Sequence edits to an antibody Fv against a Pseudomonas HEAT repeat protein

An arginine on one of the target's helices was the most distinctive residue of the site, a positive charge beside a stretch of leucine, valine, proline and alanine. The target was a HEAT repeat domain-containing protein from Pseudomonas, possibly a single domain of it, and the binder was an antibody Fv. All structures and binding outcomes were computed, and none was measured.

Target: MTCKNATLPEILELSPRLEDADPGVRRLALIELADLELPEALPLLVAALRGDPDPGVRGEAARLLEAWEEDAVVDALCAALADPVPAVADSAAQSLGELKEPAVGRRLLPW

Starting binder: VH: QVQLQESGPELVKPGASVKISCKASGYTSTISSMSWVKQSNGKSLEWIGIISSNGSYINYNQKFKGKATLTVDQASSTAYMQLNSLTSEDSAVYYCVRVPGLGGILYYWGQGTTLTVSS VL: DIVLTQSPSSIYASLGERVTLTCKASQDIIGLLNWFQQKPGKSPKTLIYRASNLADGVPSRFSGGGSGQDYSLTISSLEFEDIGIYYCLQDLSDPETFGGGTRLEIK

Computed backbone of the complex, before any changes:
């Protein structure tokens, strides 16, 4: 299988804004990224939660990751419970609570 | 182009402290962070921690809490790492590593600072 | 801490040969894996970020792939200047962790 982690054109158009000096611009870009609902967006959302210097951006990433069910998302949100900014930790806890919904809540369950 | 210039090699005695500098040059308009990495015996690489360019966010590998202190001088685009209570096990090459943003931005490595702790 | 296991520890290969290095993570790291090359006497240089993205200025003979816990770096046609040690790094969780390295030598 060829490399599936290549950046999609839609994500590539967001790249400059994801790197903007203004955290408000980065935060909005993350919201747009998550709205694409592409699996290729997941590493970028996790990277923002892990490494963005702005707690508002980290908190937004934590909130947006609620929509994802991967085990690595749970791991990343659990690590964010130790974030030095309480608002980020609170956002991570909120998203973890939503992810613990019963498995029947999985999107696109086959019948 | 981002270039990183670390301070020169250090020979110090056990129990002392040292402060390694890392000056960023070249044009950049984006938020970035500086990570620090230890390379022991020319092979083993260990992540020490990270500090944002404005100093508002700092995170350490638990192994290096108390050993390393990260600071920045935003006006001069210089990051610093202070290593305290030095022992021979702190002898290593120390790299600063710039992460110039999110979304696919590369790690940029300094040239390394060799620290030798000897009596 | 996430453990990265690189294999093999050393490769001896001929010029022009296809070479593949592997890096296995102790847990799913969702493609947050980077590859670095360290030539003798030099600092590391970034080759690949987020599993498959080629860094600027890196020759196209380098490529990366994998997902989940299993990642690889491929050199499609080995050249003499490719001698060095190759490291993988995960940046999913703190502390970031490196593999032990793969030494690449020309026969």
């Amino acid at each position: 299988m060829t490399c599936k982690n290549a950046t999609l054109p839609e994500i590539l158009e967001l790249s400059p804004r994801l790197e903007d000096a203004d955290p408000g611009v980065r935060r909005l870009a993350l919201i747009e990224l998550a709205d694409l609902e592409l699996p290729e967006a997941l590493p970028l959302l996790v990277a923002a939660l892990r490494g963005d210097p702005d707690p508002g951006v980290r908190g937004e990433a934590a909130r947006l990751l609620e929509a994802w069910e991967e085990d690595a998302v749970v791991d990343a949100l659990c690590a964010a419970l130790a974030d030095p900014v309480p608002a980020v930790a609170d956002s991570a806890a909120q998203s973890l609570g939503e992810l613990k919904e019963p498995a029947v809540g999985r999107r696109l369950l086959p019948w | 182009q981002v270039q990183l210039q670390e301070s020169g090699p250090e020979l110090v005695k056990p129990g002392a402290s040292v402060k390694i500098s890392c000056k960023a040059s070249g044009y950049t308009s984006t938020i970035s962070s500086m990570s620090w990495v230890k390379q022991s015996n020319g092979k083993s690489l260990e992540w020490i921690g990270i500090i944002s360019s404005n100093g508002s966010y700092i995170n350490y590998n638990q192994k290096f809490k108390g050993k390393a202190t990260l600071t920045v001088d935003q006006a001069s685009s210089t990051a610093y790492m202070q290593l305290n209570s030095l022992t021979s096990e702190d002898s290593a090459v120390y790299y600063c590593v710039r992460v110039p943003g999110l979304g696919g931005i590369l790690y940029y490595w300094g040239q390394g600072t060799t620290l030798t702790v000897s009596s | 801490d996430i453990v990265l296991t690189q294999s093999p520890s050393s490769i001896y290969a001929s010029l022009g040969e296809r070479v593949t290095l592997t890096c296995k993570a102790s847990q799913d790291i969702i493609g947050l894996l980077n590859w670095f090359q360290q030539k003798p006497g030099k600092s590391p240089k970034t080759l690949i970020y987020r599993a498959s993205n080629l860094a600027d200025g890196v020759p196209s003979r380098f490529s990366g792939g994998g997902s989940g816990q299993d990642y690889s770096l491929t050199i499609s046609s080995l050249e003499f200047e490719d001698i060095g040690i190759y490291y993988c790094l995960q940046d999913l969780s703190d502390p970031e962790t490196f593999g032990g390295g793969t030494r690449l030598e020309i026969k």

H: and L: mark the binder's heavy and light chains, numbered sequentially rather than by an antibody scheme. Residues without a prefix belong to the target.

In the starting model, CDR-L3 surrounded that arginine, Arg50, with salt bridges from L:Asp94 and L:Glu96 and backbone hydrogen bonds from L:Asp91 and L:Leu92. CDR-L1 covered Leu42, Pro43, Val46 and Ala72, and the heavy chain extended from Leu18 and Glu19 across to Pro53 and Arg58. Each variant was made from, and compared with, the best design so far, called the parent sequence.

(1) The first variant was H:Tyr57Glu/L:Ser52Ala. H:Tyr57 in CDR-H2 had packed against Arg58 and Pro84, while L:Ser52 in CDR-L2 only grazed Asn5. Predicted affinity decreased relative to the parent sequence, and the complex could not be modelled reliably. Glutamate might pair with an arginine, but it lacks a flat ring to lay against arginine and proline. Loss of that packing was a plausible cause, although the two edits were not separated.

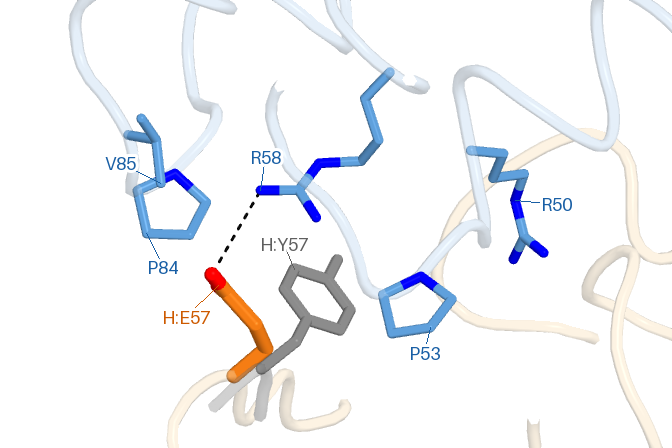
H:Tyr57Glu is shown near Arg50, Pro53, Arg58 and Pro84, with the old side chain gray, the new one orange and target residues blue. These views use one predicted model apiece and draw its polar contacts as dashes; some don't hold up in repeat predictions, and the text doesn't count them.

(2) L:Asp28Tyr/L:Ser52Thr changed two peripheral positions, which had lightly touched Ala72 from CDR-L1 and Asn5 from CDR-L2, respectively. With these edits applied, binding was predicted to be reduced. No dependable pose emerged, and such marginal original contacts did not explain the result.

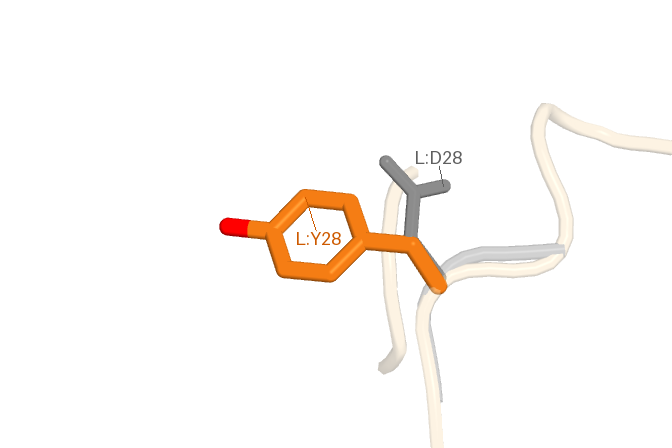
L:Asp28Tyr is superposed on the parent pose, with no target residue close enough to draw.

(3) L:Leu92Met/L:Glu96Pro altered CDR-L3. The leucine had packed on Ala72 and hydrogen-bonded to Arg50 through its backbone, and the glutamate had formed a salt bridge with Arg50. The calculation suggested that binding was essentially unchanged. L:Met92 merely brushed Val46 and Arg50, and L:Pro96 made only slight contact with Arg50. The salt bridge from position 96 thus appeared dispensable here, perhaps because L:Asp94 remained. The edits were not carried forward.

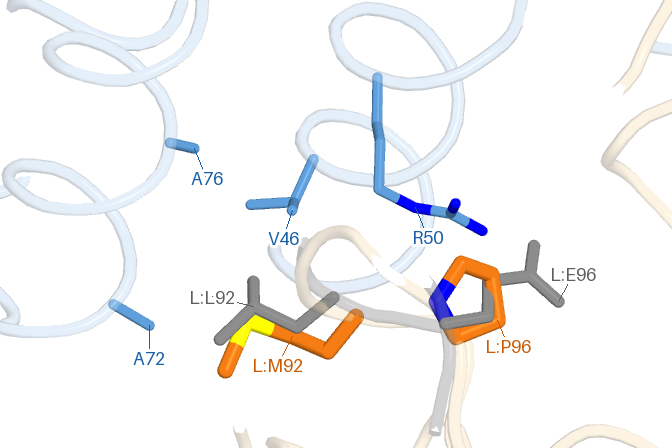
L:Leu92Met/L:Glu96Pro is shown with Val46, Arg50, Ala72 and Ala76.

(4) In H:Ile31Ser/L:Asp94Gln, the CDR-H1 isoleucine had rested on Ala21 and Pro53, and the CDR-L3 aspartate had paired with Arg50. The predicted effect on binding, judged against the parent sequence, was a reduction. The model gave no trustworthy placement. Serine removed nonpolar surface on one side of the interface and glutamine removed a complementary charge on the other, so either could have contributed.

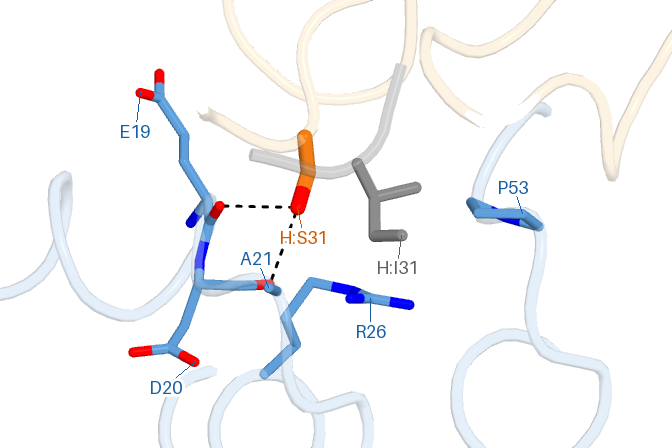
H:Ile31Ser is shown with Glu19, Asp20, Ala21, Arg26 and Pro53.

(5) L:Ser52Lys/L:Ser93Asp put charges in place of serines that had skimmed Asn5 and, from CDR-L3, Arg50. Computed affinity fell below that of the parent sequence, and the binding mode was uncertain. An additional acid near Arg50 was therefore no guarantee of a gain, possibly because the loop was already acidic. All substitutions of L:Ser52 had accompanied a decline, but always with a second edit.

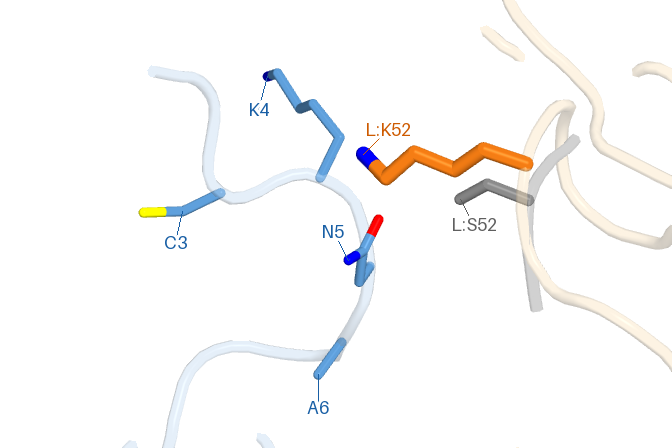
L:Ser52Lys is shown beside Cys3, Lys4, Asn5 and Ala6.

(6) L:Leu92Asn/L:Ser93Asn placed adjacent amides in CDR-L3, where the leucine had contacted Ala72 and Arg50 and the serine had just reached Arg50. Binding was expected to be weaker with these edits, and no reliable contacts could be assigned. The nearby valine and alanine side chains offer no hydrogen-bond partners, which may have made burying asparagine costly.

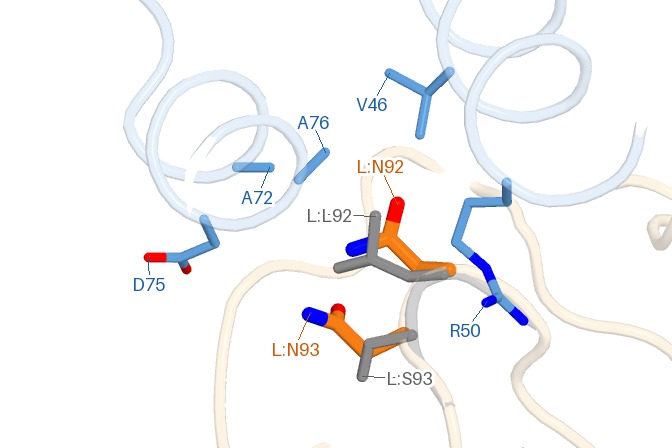
L:Leu92Asn/L:Ser93Asn is overlaid on the parent pose near Val46, Arg50, Ala72, Asp75 and Ala76.

(7) H:Gly103Tyr/L:Asp94Trp introduced aromatic rings in both CDR3 loops. The glycine had lain at the edge of Glu19, and the aspartate had formed a salt bridge with Arg50. The models indicated about the same binding as before. H:Tyr103 packed against Leu18, Glu19 and Leu44, and L:Trp94 lay against Arg50. The added packing may have offset the lost charge pair. The parent sequence was retained.

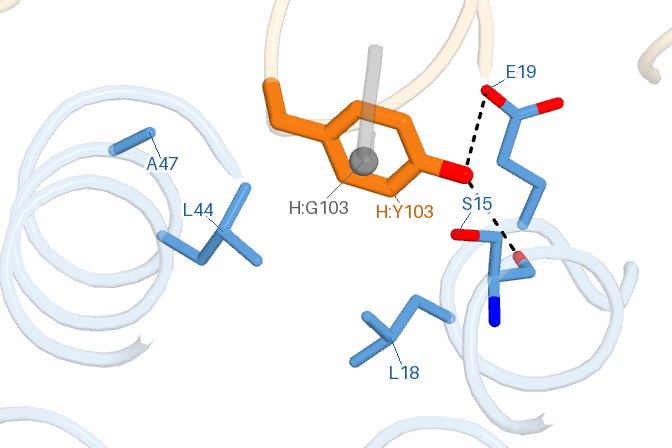
H:Gly103Tyr is shown with Ser15, Leu18, Glu19, Leu44 and Ala47.

(8) L:Arg50Ile/L:Leu92Asp replaced the binder's own CDR-L2 arginine, which had packed on Leu44, and the leucine that contacted Ala72 and the target's Arg50. The modelled effect was a loss of affinity, with no well-defined complex. Aspartate at position 92 would have brought a charge toward a largely nonpolar patch, and isoleucine may have lacked the arginine's reach. Their separate effects were unknown.

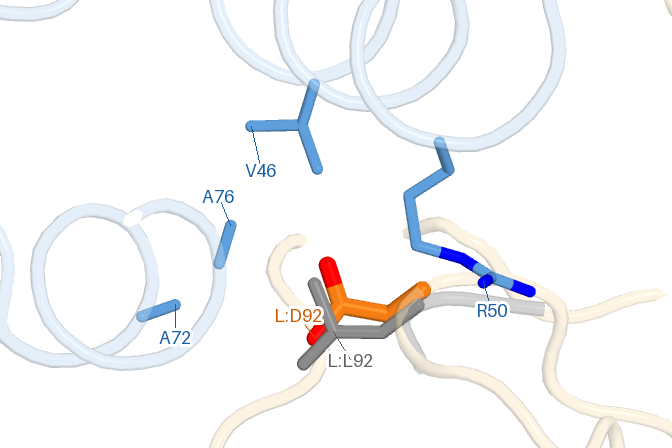
L:Leu92Asp is placed on the parent pose with Val46, Arg50, Ala72 and Ala76.

(9) L:Asp28Leu/L:Leu92Phe changed two residues facing Ala72. The aspartate had touched it lightly, whereas the leucine had packed on it and made a backbone hydrogen bond to Arg50. Predicted affinity decreased relative to the parent sequence, and the pose was unresolved. As in variant 2, a decline accompanied removal of L:Asp28, which could reflect a role in shaping CDR-L1, but neither edit was isolated.

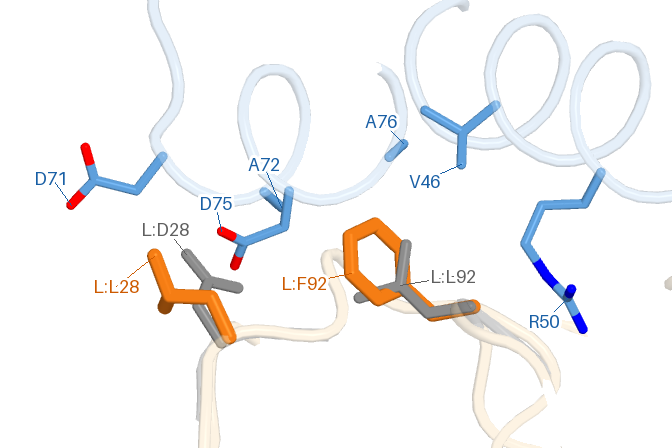
L:Asp28Leu/L:Leu92Phe is superposed on the parent pose near Val46, Arg50, Ala72, Asp75 and Ala76.

(10) L:Arg50Lys/L:Asp94Glu conserved both charges, at positions that had packed on Leu44 and paired with the target's Arg50, respectively. With the pair applied, predicted binding was reduced, and the Fv could not be placed with confidence. Preserving charge was apparently insufficient. Lysine lacks arginine's flat guanidinium group and glutamate is longer than aspartate, so either may have disturbed the fit.

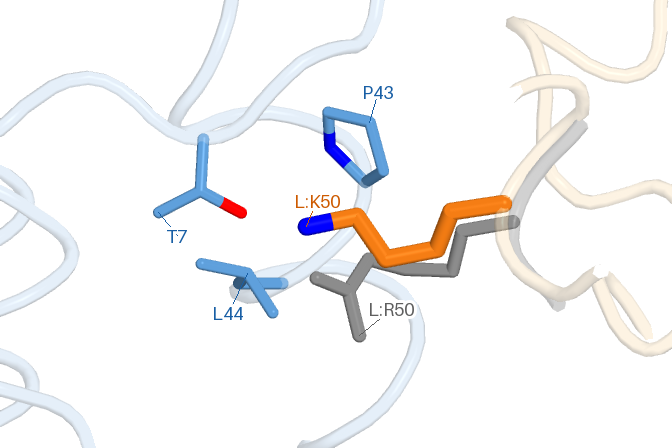
L:Arg50Lys is overlaid on the parent pose beside Thr7, Pro43 and Leu44.

(11) In H:Gly103Pro/L:Leu32Phe, the CDR-H3 glycine had grazed Glu19 and the CDR-L1 leucine had sat against Pro43 and Val46. The calculation suggested weaker binding and yielded no credible pose. Because position 103 had accepted tyrosine in variant 7, size alone was an unlikely problem there. Proline may have constrained the loop, or phenylalanine may have crowded the helix.

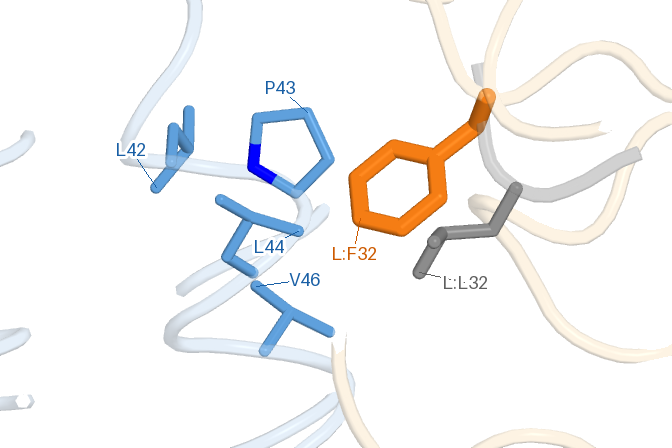
L:Leu32Phe is shown with Leu42, Pro43, Leu44 and Val46.

(12) L:Leu92Phe/L:Ser93Val again altered the CDR-L3 leucine that contacted Ala72 and Arg50, along with the serine that brushed Arg50. The predicted effect on binding was a large improvement, and this variant became the parent sequence. L:Phe92 packed across Val46, Ala72, Asp75 and Ala76, and L:Val93 reached Ala79. Elsewhere, H:Ile31 gained packing on Glu19 and L:Glu96 on Arg50, while L:Ile30 lost Ala72.

Small alanine side chains leave room on a helix surface, which the ring and the valine probably filled together. The same phenylalanine had been present in variant 9, so its value appeared to depend on having L:Val93, keeping L:Asp28, or both.

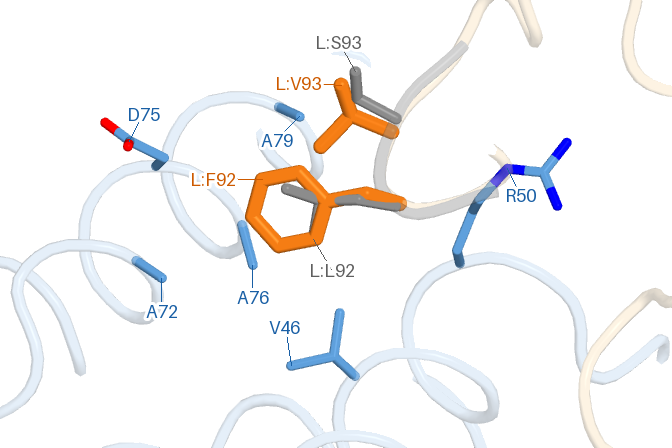
L:Leu92Phe/L:Ser93Val is shown with Val46, Arg50, Ala72, Asp75, Ala76 and Ala79.

(13) H:Ser52Gly/L:Ile30Phe changed a CDR-H2 serine at the margin of Pro53 and a CDR-L1 isoleucine packed on Leu42, Pro43 and Val46. Computed affinity dropped far below that of the new parent sequence, and no reliable complex was obtained. As in variant 11, a ring had replaced an aliphatic residue facing this helix, suggesting limited room. Glycine could also have loosened CDR-H2.

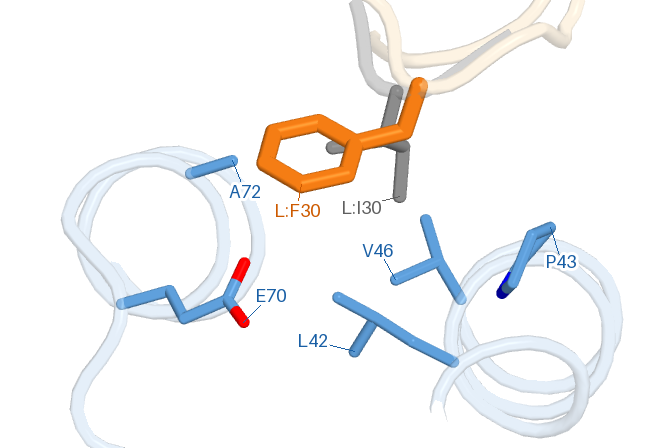
L:Ile30Phe is shown with Leu42, Pro43, Val46, Glu70 and Ala72.

(14) In H:Ser52Asn/L:Val93Thr, the serine had lightly contacted Pro53 and the valine had packed on Ala79. With these edits, binding was predicted to be greatly reduced, and the pose became uncertain. Threonine resembles valine in shape but swaps a methyl for a hydroxyl, a poorer partner for alanine. However, this variant and the preceding one both removed H:Ser52, which may have mattered more than its slight contact implied.

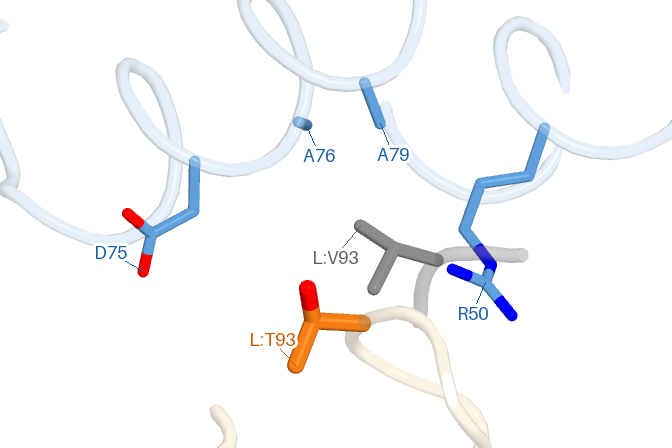
L:Val93Thr is shown with Arg50, Asp75, Ala76 and Ala79.

(15) H:Ile31Val/H:Gly101Trp shortened a CDR-H1 residue that now packed on Glu19, Arg26 and Pro53, and enlarged a CDR-H3 glycine that only skimmed Glu19. The models indicated stronger binding, and both edits were carried forward. H:Val31 kept its packing on Glu19 and Arg26, while H:Trp101 spread over Leu18, Glu19, Ala48 and Asp52. The indole probably filled space that glycine had left empty, though the valine's share was not determined.

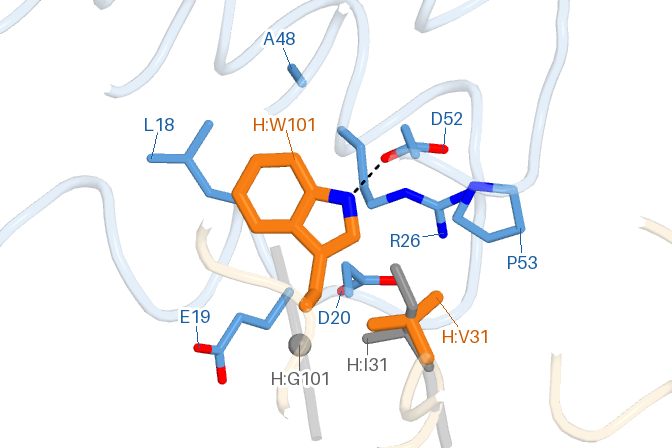
H:Ile31Val/H:Gly101Trp is shown with Leu18, Glu19, Arg26, Ala48, Asp52 and Pro53.

(16) H:Asn54Asp/H:Pro100Ile changed residues in CDR-H2 and CDR-H3 that had no persistent contact with the target. The predicted effect, judged against the parent sequence, was an improvement, and the variant replaced it. Neither new side chain made steady contact either. However, H:Thr30 now packed on Glu19, and H:Val31 formed a backbone-to-backbone hydrogen bond with it. The edits may have acted indirectly, by adjusting how the heavy-chain loops sat.

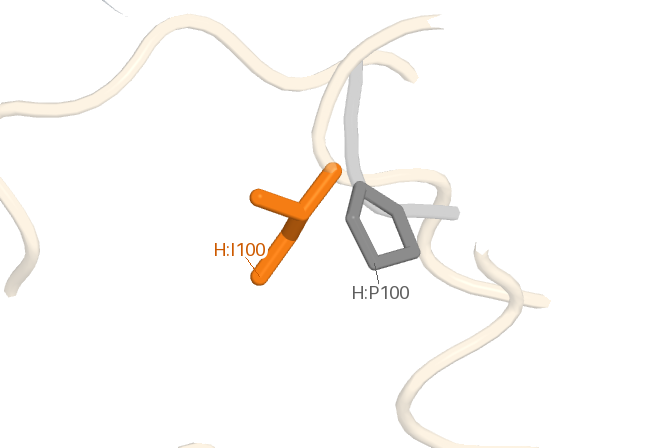
H:Pro100Ile is shown with no target residue near enough to draw.

(17) L:Phe92Lys/L:Val93Leu replaced the ring lying across Val46, Ala72, Asp75 and Ala76 and the valine against Ala79. Predicted affinity decreased, and the parent sequence was kept. L:Lys92 retained Ala72 and formed a salt bridge with Asp75, but no longer packed on Val46 or Ala76. L:Leu93 packed on Asp75 instead of Ala79, and the hydrogen bond from L:Gln27 to Asp75 disappeared. The new charge pair apparently did not repay these losses.

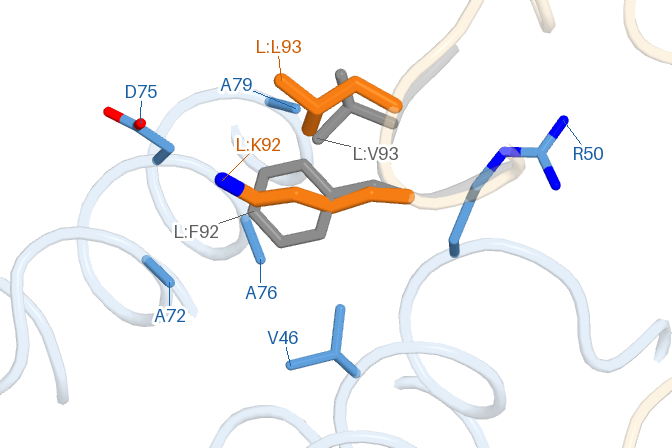
L:Phe92Lys/L:Val93Leu is shown with Val46, Arg50, Ala72, Asp75, Ala76 and Ala79.

The best design overall was variant 16, carrying H:Ile31Val/H:Asn54Asp/H:Pro100Ile/H:Gly101Trp/L:Leu92Phe/L:Ser93Val. Its predicted binding was far better than that of the starting Fv, and its interface was modelled with confidence.

Final binder: VH: QVQLQESGPELVKPGASVKISCKASGYTSTVSSMSWVKQSNGKSLEWIGIISSDGSYINYNQKFKGKATLTVDQASSTAYMQLNSLTSEDSAVYYCVRVIWLGGILYYWGQGTTLTVSS VL: DIVLTQSPSSIYASLGERVTLTCKASQDIIGLLNWFQQKPGKSPKTLIYRASNLADGVPSRFSGGGSGQDYSLTISSLEFEDIGIYYCLQDFVDPETFGGGTRLEIK

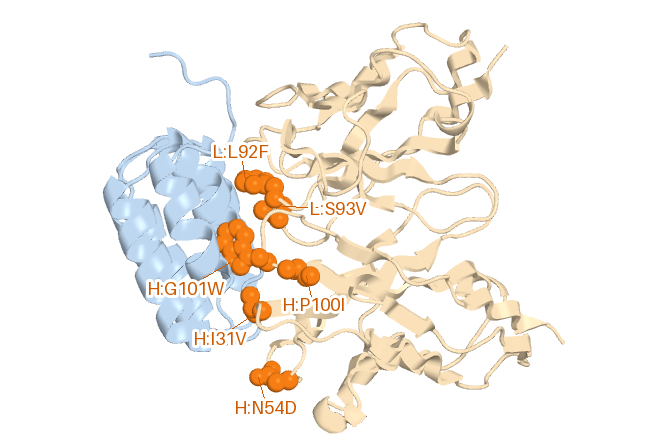
The whole final complex is shown with the target pale blue, the binder pale orange and side chains that differ from the start as orange spheres.

The predictions favored nonpolar packing around a charged center, although every preference was inferred from paired edits. At that center, Arg50 was held by L:Asp94, L:Glu96 and the backbone of L:Asp91, and either acid could be exchanged in a suitable pair without gain or loss. Beside it, the surface from Val46 to Ala79 favored an aromatic L:Phe92 together with a compact, nonpolar L:Val93, with L:Gln27 hydrogen-bonded to Asp75. The helix bearing Leu42, Pro43 and Val46 suited aliphatic L:Ile30 and L:Leu32, and Leu44 suited the long side chain of L:Arg50.

On the heavy-chain side, the models favored a large H:Trp101 over Leu18 and Glu19, H:Leu102 on Ala48, and a nonpolar H:Val31 whose backbone bonded to Glu19. The ring of H:Tyr57 packed on Pro53 and Arg58, and this residue also hydrogen-bonded to the backbone of Arg50. The predictions argued against polar or charged side chains at light-chain positions 92 and 93, rings at light-chain positions 30 and 32, and trading established packing for a possible salt bridge. They also favored leaving L:Asp28, L:Ser52 and H:Ser52 in place, despite their slight contact with the target.